User: The target is the Rho-binding antiterminator from Piscirickettsiaceae.

Target sequence: MPIACDLYSQLELAAMRGQTVELYANNDLRYRGPISTLATEKGKEYLVTPEQQKIPLEEIDRIETLN

Starting antibody Fv: VH: EVQLQQSGAELVKPGASVKLSCTASGFTFTDTLMHWVKQRPEQGLEWIGRILVGNGKTRYDPKFQGKATITADTSSNSAYLQVSSLTSEDTAVYYCAREDVDGYGMDYWGQGTSVTVSS VL: DIQMTQTTSSLSASLGDRVTISCRASQDISNYLNWYQQKPDGTVKLLIYYANNLESGVPSRFSGSGSGTDYSLTISNLEQEDVATYFCQQFRRKTLTFGGGTKLEIK

In silico complex, binder last:
């Protein structure tokens, strides 16, 4: 399932603010860390880390900003 | 020189409440998560919950929801744990521990506060 | 909730030994696991984070390994100061849980 638009907007704000986030899918932590940028590639949305790793946003249903 | 200084030992009666403190120094308090961990005599560690110091949001183990209350005061660099409706099961050492928002895990722990519940 | 099991509750070894402490999760935790050391005086410190990353200031004789549900802490060249109880802890879920601990003693 694609990430909901309101959650994606929250991630955009967190990236602009330099915040650290946690991403959850069905209570499972899928990523914790900073956001370098958000990207869409071939219709899939993902979070790009400062280390240039791509974290899929599919199935993400909850986020938390830690600061 | 990161330090977490916890309040002194408590001897309390069943049915009462206790509020434990944890005062931070040597780091930016608002950039951390503050955890509370319970350790009953001769037993392992049990996570109670944590607070995001920067925004005040809390999370608890369901077993402690309604039993424990975690707060923080940025003006005094202190986190607090309140445990209500005390029973003998609450007799334990309670630790505070910090986790940096940019790190993983509880990298600095307080010295622990002993709470004894007896009539 | 995810249960963490350390089946060995107590372990004796000699100075200079290599010891391995095991930790099993009730379900996959995808390396979302930390290791802690609790000294006899109650002092606790983080040793390993995210399954296999050495925390700053921790001696390199400590290492973490494993994946899925099975994880290990290895102490090479055991020293007297390593007398402690070792706990694993998962952070795969919102509710954090610890293993029961493994107490290490020197013969």
């Amino acid at each position: 399932m694609p990430i909901a638009c309101d959650l994606y907007s929250q991630l955009e704000l967190a990236a602009m603010r330099g915040q650290t986030v946690e991403l959850y899918a069905n209570n499972d932590l899928r990523y914790r860390g900073p956001i370098s940028t958000l990207a869409t590639e071939k219709g899939k949305e993902y979070l790009v880390t400062p280390e240039q790793q791509k974290i899929p946003l599919e199935e993400i249903d909850r986020i938390e900003t830690l600061n | 020189e990161v330090q977490l200084q916890q309040s002194g030992a408590e001897l309390v009666k069943p049915g009462a409440s206790v509020k434990l403190s944890c005062t931070a120094s040597g780091f930016t308090f608002t950039d951390t998560l503050m955890h509370w961990v319970k350790q009953r005599p001769e037993q392992g560690l049990e996570w109670i919950g944590r607070i995001l110091v920067g925004n005040g949001k809390t999370r608890y183990d369901p077993k402690f929801q309604g039993k424990a209350t975690i707060t923080a005061d940025t003006s005094s660099n202190s986190a607090y744990l309140q445990v209500s409706s005390l029973t003998s099961e609450d007799t334990a050492v309670y630790y505070c521990a910090r986790e940096d928002v940019d790190g993983y895990g509880m990298d600095y722990w307080g010295q622990g506060t002993s709470v004894t519940v007896s009539s | 909730d995810i249960q963490m099991t350390q089946t060995t509750s107590s372990l004796s070894a000699s100075l200079g030994d290599r010891v391995t402490i095991s930790c099993r999760a009730s379900q996959d935790i995808s390396n979302y696991l930390n290791w802690y050391q609790q000294k006899p005086d109650g002092t606790v410190k983080l040793l390993i984070y995210y399954a296999n990353n050495l925390e700053s200031g921790v001696p390199s004789r400590f290492s973490g390994s494993g994946s899925g549900t099975d994880y290990s802490l290895t102490i090479s060249n055991l020293e007297q100061e390593d007398v402690a109880t070792y706990f694993c802890q998962q952070f795969r879920r919102k509710t954090l849980t610890f293993g029961g601990g493994t107490k290490l003693e020197i013969k």

Model: All structures and binding effects discussed here are predicted by computation, and none is measured in a laboratory.

User: Number each chain sequentially, with H: for heavy, L: for light and no prefix for the target. What does H:D102E/H:Y104R/L:Y32W do?

Model: In the starting template, H:Asp102 hydrogen-bonds to Thr20, and H:Tyr104 rests against Arg32 and bonds to its backbone. L:Tyr32 touches Leu29 and bonds to the Arg30 backbone. The design underperforms in silico. H:Glu102 keeps the Thr20 bond and L:Trp32 covers Leu29 through Tyr31, but H:Arg104 finds no stable partner, and H:Gly103 loses its backbone bond to Arg32. A positive charge beside Arg32 may be the problem.

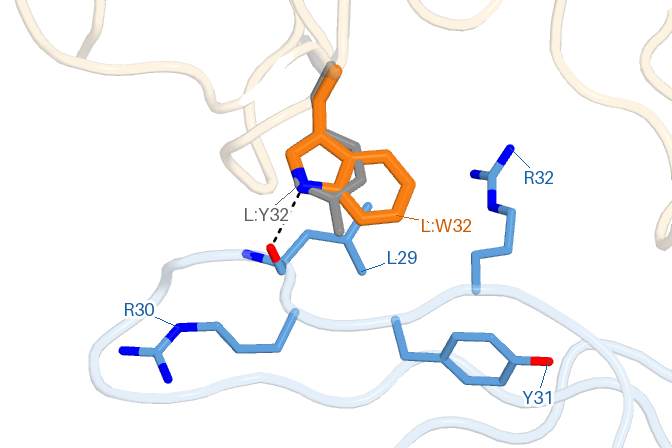
L:Y32W is shown near Leu29 through Arg32, with the old side chain gray, the new one orange and target residues blue. These views use one predicted model apiece and draw its polar contacts as dashes; some don't hold up in repeat predictions, and the text doesn't count them.

User: What about H:L33F/H:E99S?

Model: H:Leu33 only grazes Arg32, whereas H:Glu99 forms a salt bridge with it. This pair is predicted to be severely damaging. The antibody adopts another pose, with H:Phe33 against Ser9, Glu12 and Leu13 and H:Ser99 making no lasting contact. Removing the salt bridge plausibly releases the original site, though the new ring may contribute.

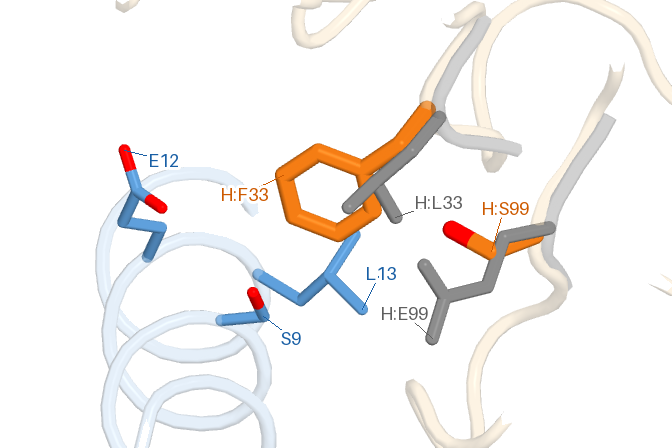
H:L33F/H:E99S appears with Ser9, Glu12 and Leu13, the template overlaid on this design's pose.

User: How does L:Y32L/L:R92G/L:R93E fare?

Model: L:Tyr32 contacts Leu29 and the Arg30 backbone, and both arginines form salt bridges with Asp28. In silico, the design underperforms the template. L:Leu32 still touches Leu29 and L:Gly92 keeps a backbone bond to it, but both bridges vanish, and L:Glu93 puts a negative charge near Asp28. A new hydrogen bond from L:Gln27 to Asp28 apparently cannot compensate.

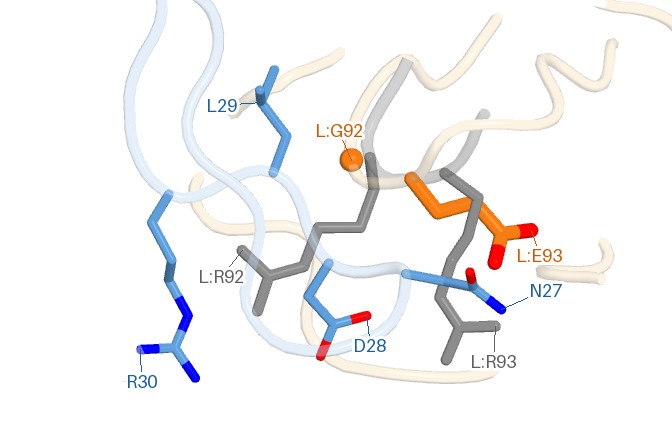
L:R92G/L:R93E is drawn beside Asn27, Asp28, Leu29 and Arg30.

User: And H:K57T/H:E99K?

Model: H:Lys57 has marginal contact with Glu64, and H:Glu99 pairs with Arg32. The design underperforms badly in silico. No reliable pose emerges, so its contacts are unknown. Reversing the charge that faces Arg32 is the likeliest cause, since it would turn attraction into repulsion.

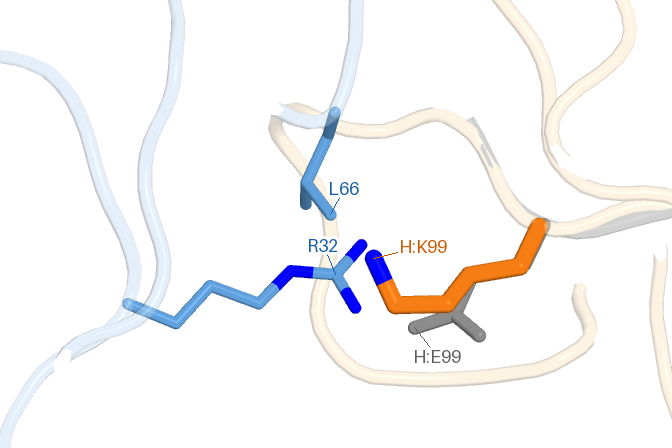
H:E99K is placed on the template's pose near Arg32 and Leu66.

User: What happens with H:L52V/H:E99T/L:R93Q?

Model: H:Leu52 lies against Glu64 and Leu66, H:Glu99 pairs with Arg32, and L:Arg93 touches Asn27 and pairs with Asp28. These changes are predicted to be highly damaging, and the antibody cannot be placed with confidence. Neutralizing two salt-bridge partners while shortening a hydrophobic side chain probably removes too much support.

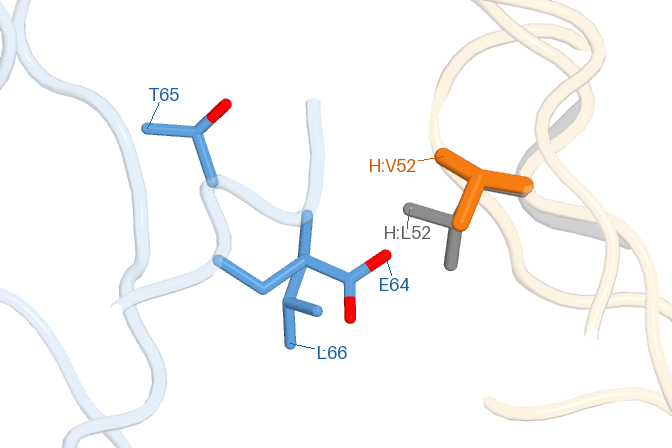
H:L52V is overlaid on the template's pose beside Glu64, Thr65 and Leu66.

User: What does H:K57T/H:V101L do?

Model: H:Lys57 brushes Glu64, while H:Val101 nestles against Leu66 and Asn67. The design underperforms by a wide margin in silico and has no dependable pose. Leucine might fit less well than the compact valine, or threonine might disturb CDR-H2. The two effects cannot be separated here.

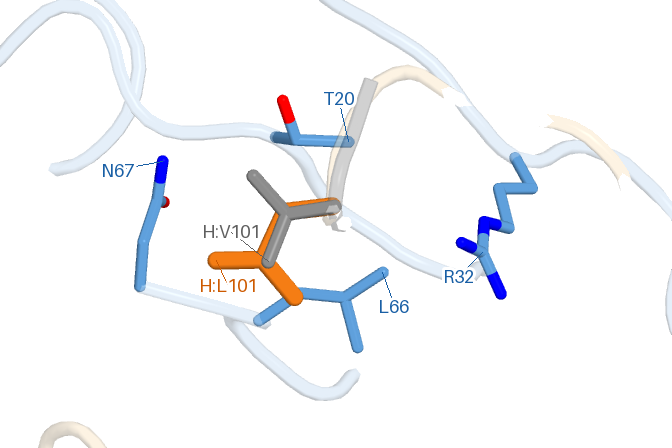
H:V101L is set on the template's pose among Thr20, Arg32, Leu66 and Asn67.

User: How about H:L52I/L:Y32F?

Model: H:Leu52 contacts Glu64 and Leu66, and L:Tyr32 touches Leu29 and bonds to the Arg30 backbone. This design outperforms the template in silico and replaces it. H:Ile52 keeps both contacts, and L:Phe32 lies against Leu29 and Arg30 without the hydrogen bond. H:Asn55 gains a bond to the Thr65 backbone, while H:Arg59 loses its salt bridge with Glu22. The hydrophobic fit may be better, but neither change can be credited alone.

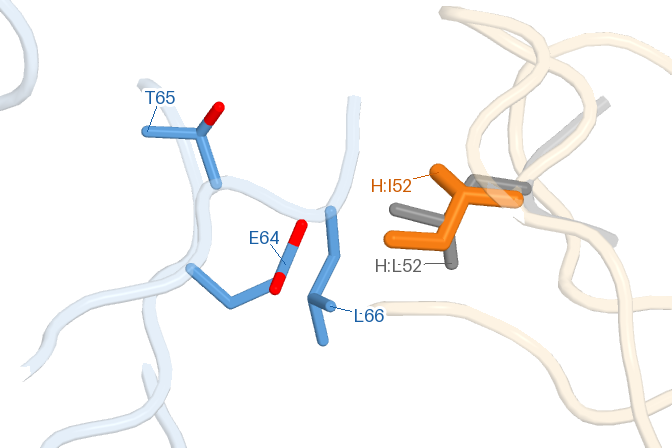
H:L52I is shown with Glu64, Thr65 and Leu66.

User: On that template, what does H:D102Y/L:T95P/L:L96Y do?

Model: H:Asp102 bonds to Thr20, while L:Thr95 and L:Leu96 have no consistent target contact. The combination is predicted to be advantageous, and all three changes join the template. H:Tyr102 hydrogen-bonds to Asn67, L:Tyr96 skims Glu22, and L:Pro95 has no steady partner. New hydrogen bonds link H:Asp31 to Asn67, L:Arg93 to the Asn26 backbone and L:Lys94 to Tyr24. H:Arg59 lets go of Tyr24 and Glu64, and L:Arg93 stops packing against Asp28 but keeps that salt bridge. Proline restricts the backbone, so it may help position its CDR-L3 neighbors, though that is not isolated.

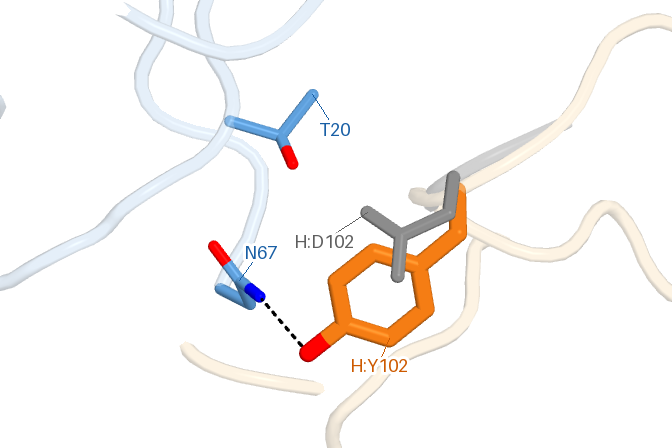
H:D102Y appears with Thr20 and Asn67.

User: What about H:V101Y/H:G103H/L:F32L?

Model: H:Val101 touches Leu66 and Asn67, the H:Gly103 backbone bonds to Arg32, and L:Phe32 rests on Leu29. In silico, the design underperforms heavily. H:Tyr101 adds contact with Thr20 and a bond to Asn67, and H:His103 keeps the backbone bond, but L:Leu32 scarcely reaches Leu29. H:Asp31 loses Asn67, H:Leu33 loses its packing with Leu66, and H:Glu99 no longer presses against Arg32. Extra bulk in CDR-H3 may push these neighbors away.

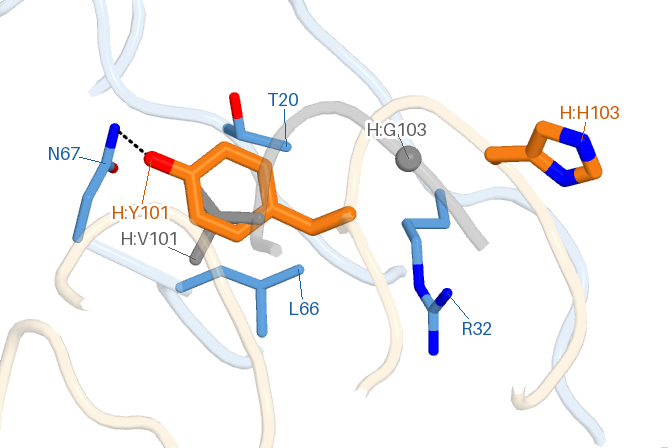
H:V101Y/H:G103H is drawn with Thr20, Arg32, Leu66 and Asn67.

User: And H:D100W/L:R93Y?

Model: The H:Asp100 backbone bonds to Arg32. L:Arg93 bonds to the Asn26 backbone, touches Asn27 and pairs with Asp28. The changes are predicted to be very damaging, leaving the pose uncertain. Tyrosine cannot replace the salt bridge, and tryptophan may distort the loop that holds Arg32.

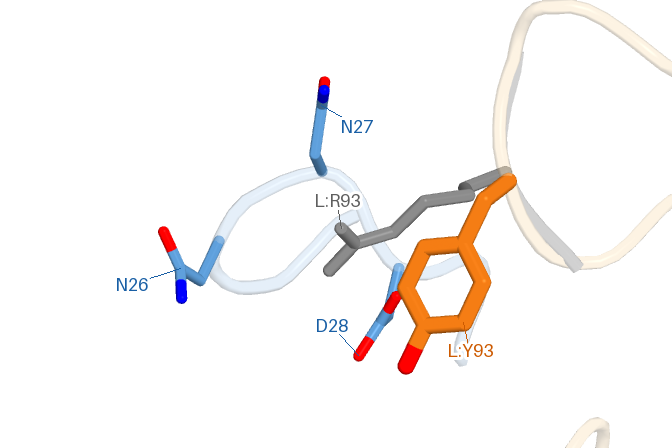
L:R93Y is laid onto the template's pose beside Asn26, Asn27 and Asp28.

User: How does H:V101Y/L:F91M/L:Y96K fare?

Model: H:Val101 sits against Leu66 and Asn67, L:Phe91 sits against Leu29, and L:Tyr96 just reaches Glu22. The design greatly underperforms in silico, with no trustworthy pose to explain why. Crowding near Leu66 and the loss of an aromatic ring at Leu29 are both possible.

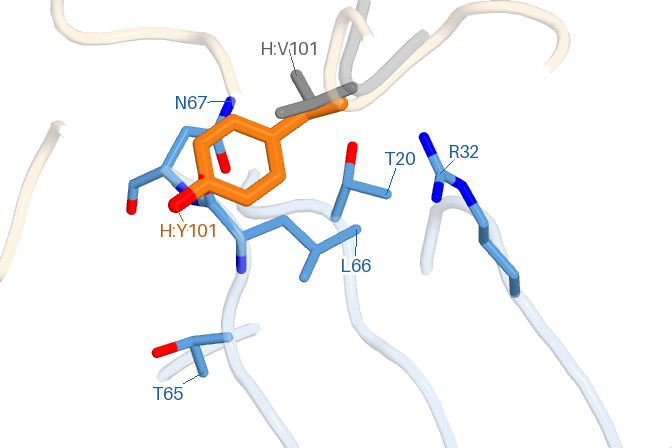
H:V101Y is placed on the template's pose near Thr20, Arg32, Leu66 and Asn67.

User: What happens with H:D31N/H:Y104F?

Model: H:Asp31 hydrogen-bonds to Asn67, and H:Tyr104 lies on Arg32 and bonds to its backbone. The pair is predicted to be tolerated, performing about the same, so the template stays. H:Asn31 preserves the Asn67 bond, while H:Phe104 keeps the packing and gives up the hydrogen bond. This suggests that the aspartate's charge and the tyrosine's hydroxyl are dispensable.

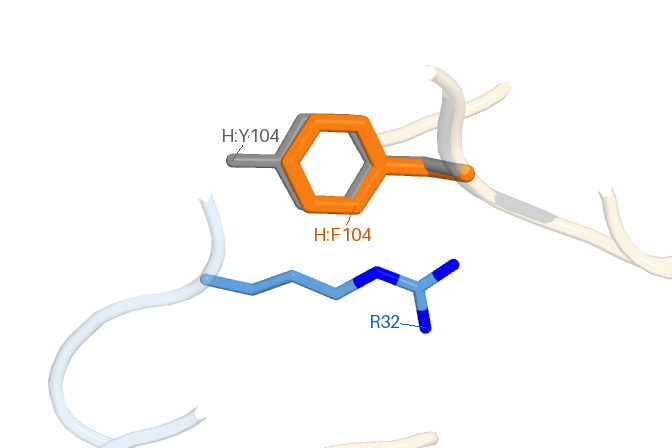
H:Y104F is shown beside Arg32.

User: What does H:T30Y/H:L33Q/L:F32L do?

Model: H:Thr30 grazes Leu66 and Asn67, H:Leu33 rests against Leu66, and L:Phe32 covers Leu29. This set is predicted to be strongly damaging. H:Tyr30 remains peripheral, H:Gln33 only brushes Glu22, Arg32 and Leu66, and L:Leu32 hardly meets Leu29. L:Arg92 loses a bond to the Leu29 backbone, although H:Arg59 gains one to Asn27. Poorer hydrophobic coverage of both target leucines is the likely cost.

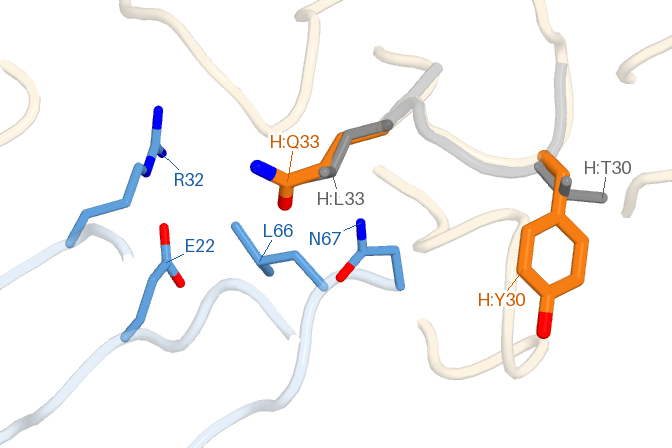
H:T30Y/H:L33Q appears with Glu22, Arg32, Leu66 and Asn67.

User: How about H:V101L/H:G103W/H:Y104F?

Model: H:Val101 contacts Leu66 and Asn67, while H:Gly103 and H:Tyr104 both hydrogen-bond to Arg32. The design underperforms in silico. The new residues keep those contacts, apart from the tyrosine's bond. However, H:Asp31 loses Asn67, H:Leu33 loses Leu66, and H:Glu99 stops packing against Arg32. The same losses accompany H:V101Y/H:G103H/L:F32L, which points to bulk at heavy positions 101 and 103.

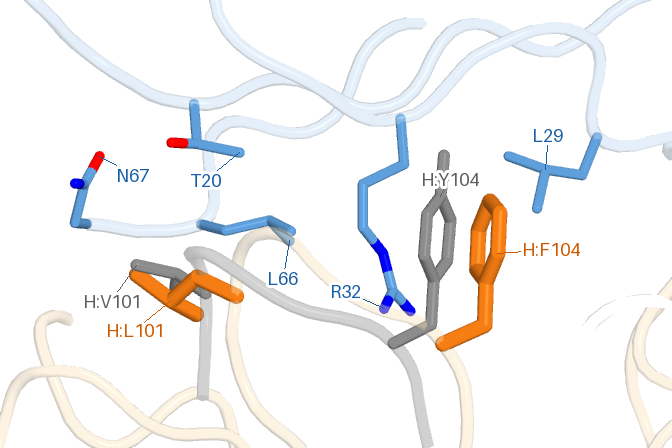
H:V101L/H:Y104F is drawn with Thr20, Leu29, Arg32, Leu66 and Asn67.

User: And H:N55W/H:E99Q/L:K94R?

Model: H:Asn55 bonds to the Thr65 backbone, H:Glu99 pairs with Arg32, and L:Lys94 bonds to Tyr24. In silico, this design underperforms severely. The antibody relocates: H:Trp55 meets Glu12 and Met16, H:Gln99 bonds to the Ala4 backbone, and L:Arg94 forms a salt bridge with Asp6. Glutamine resembles glutamate in shape, so the missing charge may be decisive, though the other changes could also drive the move.

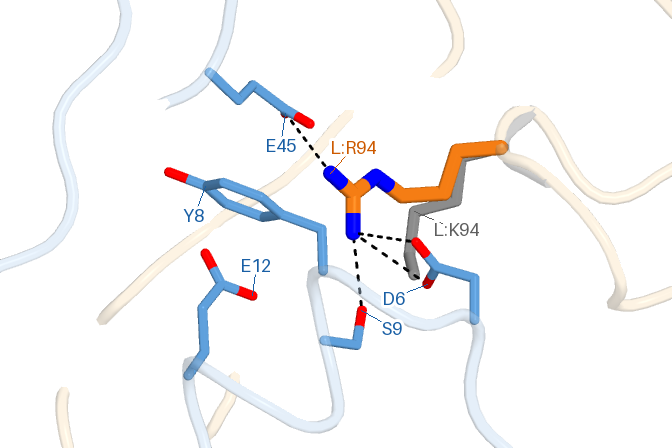
L:K94R appears near Asp6, Tyr8, Ser9, Glu12 and Glu45, the template overlaid on this design's pose.

User: What about H:T30A/H:E99W/H:Y102F?

Model: H:Thr30 lightly touches Leu66 and Asn67, H:Glu99 pairs with Arg32, and H:Tyr102 bonds to Asn67. The changes are predicted to be highly damaging, and no clear pose results. Tryptophan cannot supply the salt bridge and may crowd Arg32, while phenylalanine lacks a hydroxyl to offer Asn67.

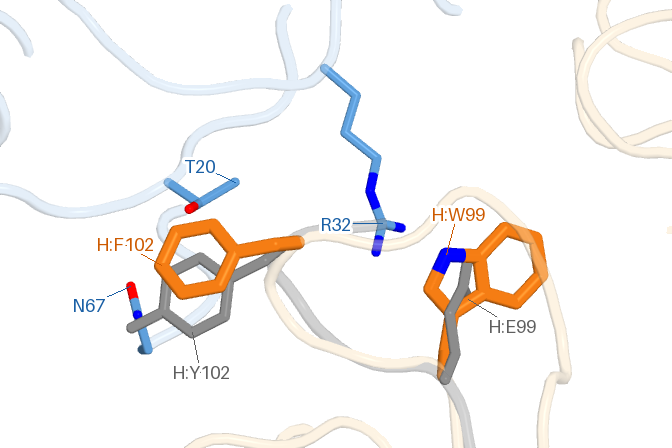
H:E99W/H:Y102F is set on the template's pose with Thr20, Arg32 and Asn67.

User: Which design is best overall?

Model: The template carrying H:L52I/H:D102Y/L:Y32F/L:T95P/L:L96Y is best. It far outperforms the starting antibody in silico, and its interface is predicted with confidence.

Final sequence: VH: EVQLQQSGAELVKPGASVKLSCTASGFTFTDTLMHWVKQRPEQGLEWIGRIIVGNGKTRYDPKFQGKATITADTSSNSAYLQVSSLTSEDTAVYYCAREDVYGYGMDYWGQGTSVTVSS VL: DIQMTQTTSSLSASLGDRVTISCRASQDISNFLNWYQQKPDGTVKLLIYYANNLESGVPSRFSGSGSGTDYSLTISNLEQEDVATYFCQQFRRKPYTFGGGTKLEIK

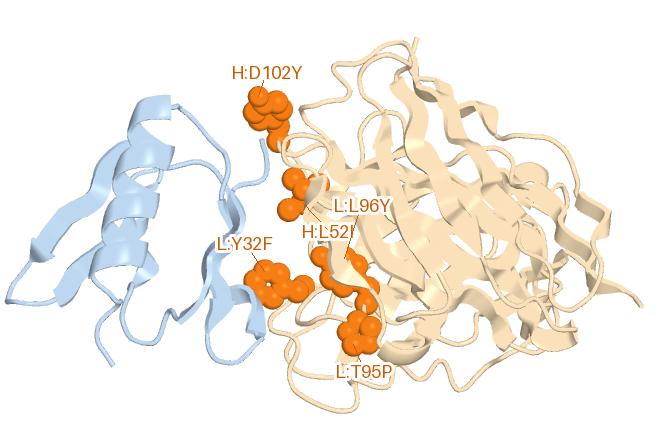
The whole complex shows the target in pale blue and the antibody in pale orange, with side chains that differ from the start as orange spheres.

User: What does this target want from a binder?

Model: Because the changes come in groups, preferences at single positions are inferences. The predictions favor surrounding Arg32 with the negative charge of H:Glu99, backbone bonds from H:Asp100 and H:Gly103, and a tyrosine or phenylalanine ring at heavy position 104. At Asp28 they favor positive partners, L:Arg92 and L:Arg93.

They also favor covering two target leucines: Leu29 with the aromatic L:Phe32 and L:Phe91, and Leu66 with the aliphatic H:Leu33, H:Ile52 and H:Val101. Hydrogen-bonding side chains complete the site, with H:Asp31 and H:Tyr102 reaching Asn67, H:Asn55 reaching the Thr65 backbone and L:Lys94 reaching Tyr24.

The clearest thing to avoid is replacing H:Glu99, since every design that does so shifts its pose or has no reliable one. The predictions also disfavor enlarging H:Val101 or H:Gly103, removing the positive charges facing Asp28, and putting leucine in place of the ring at light position 32.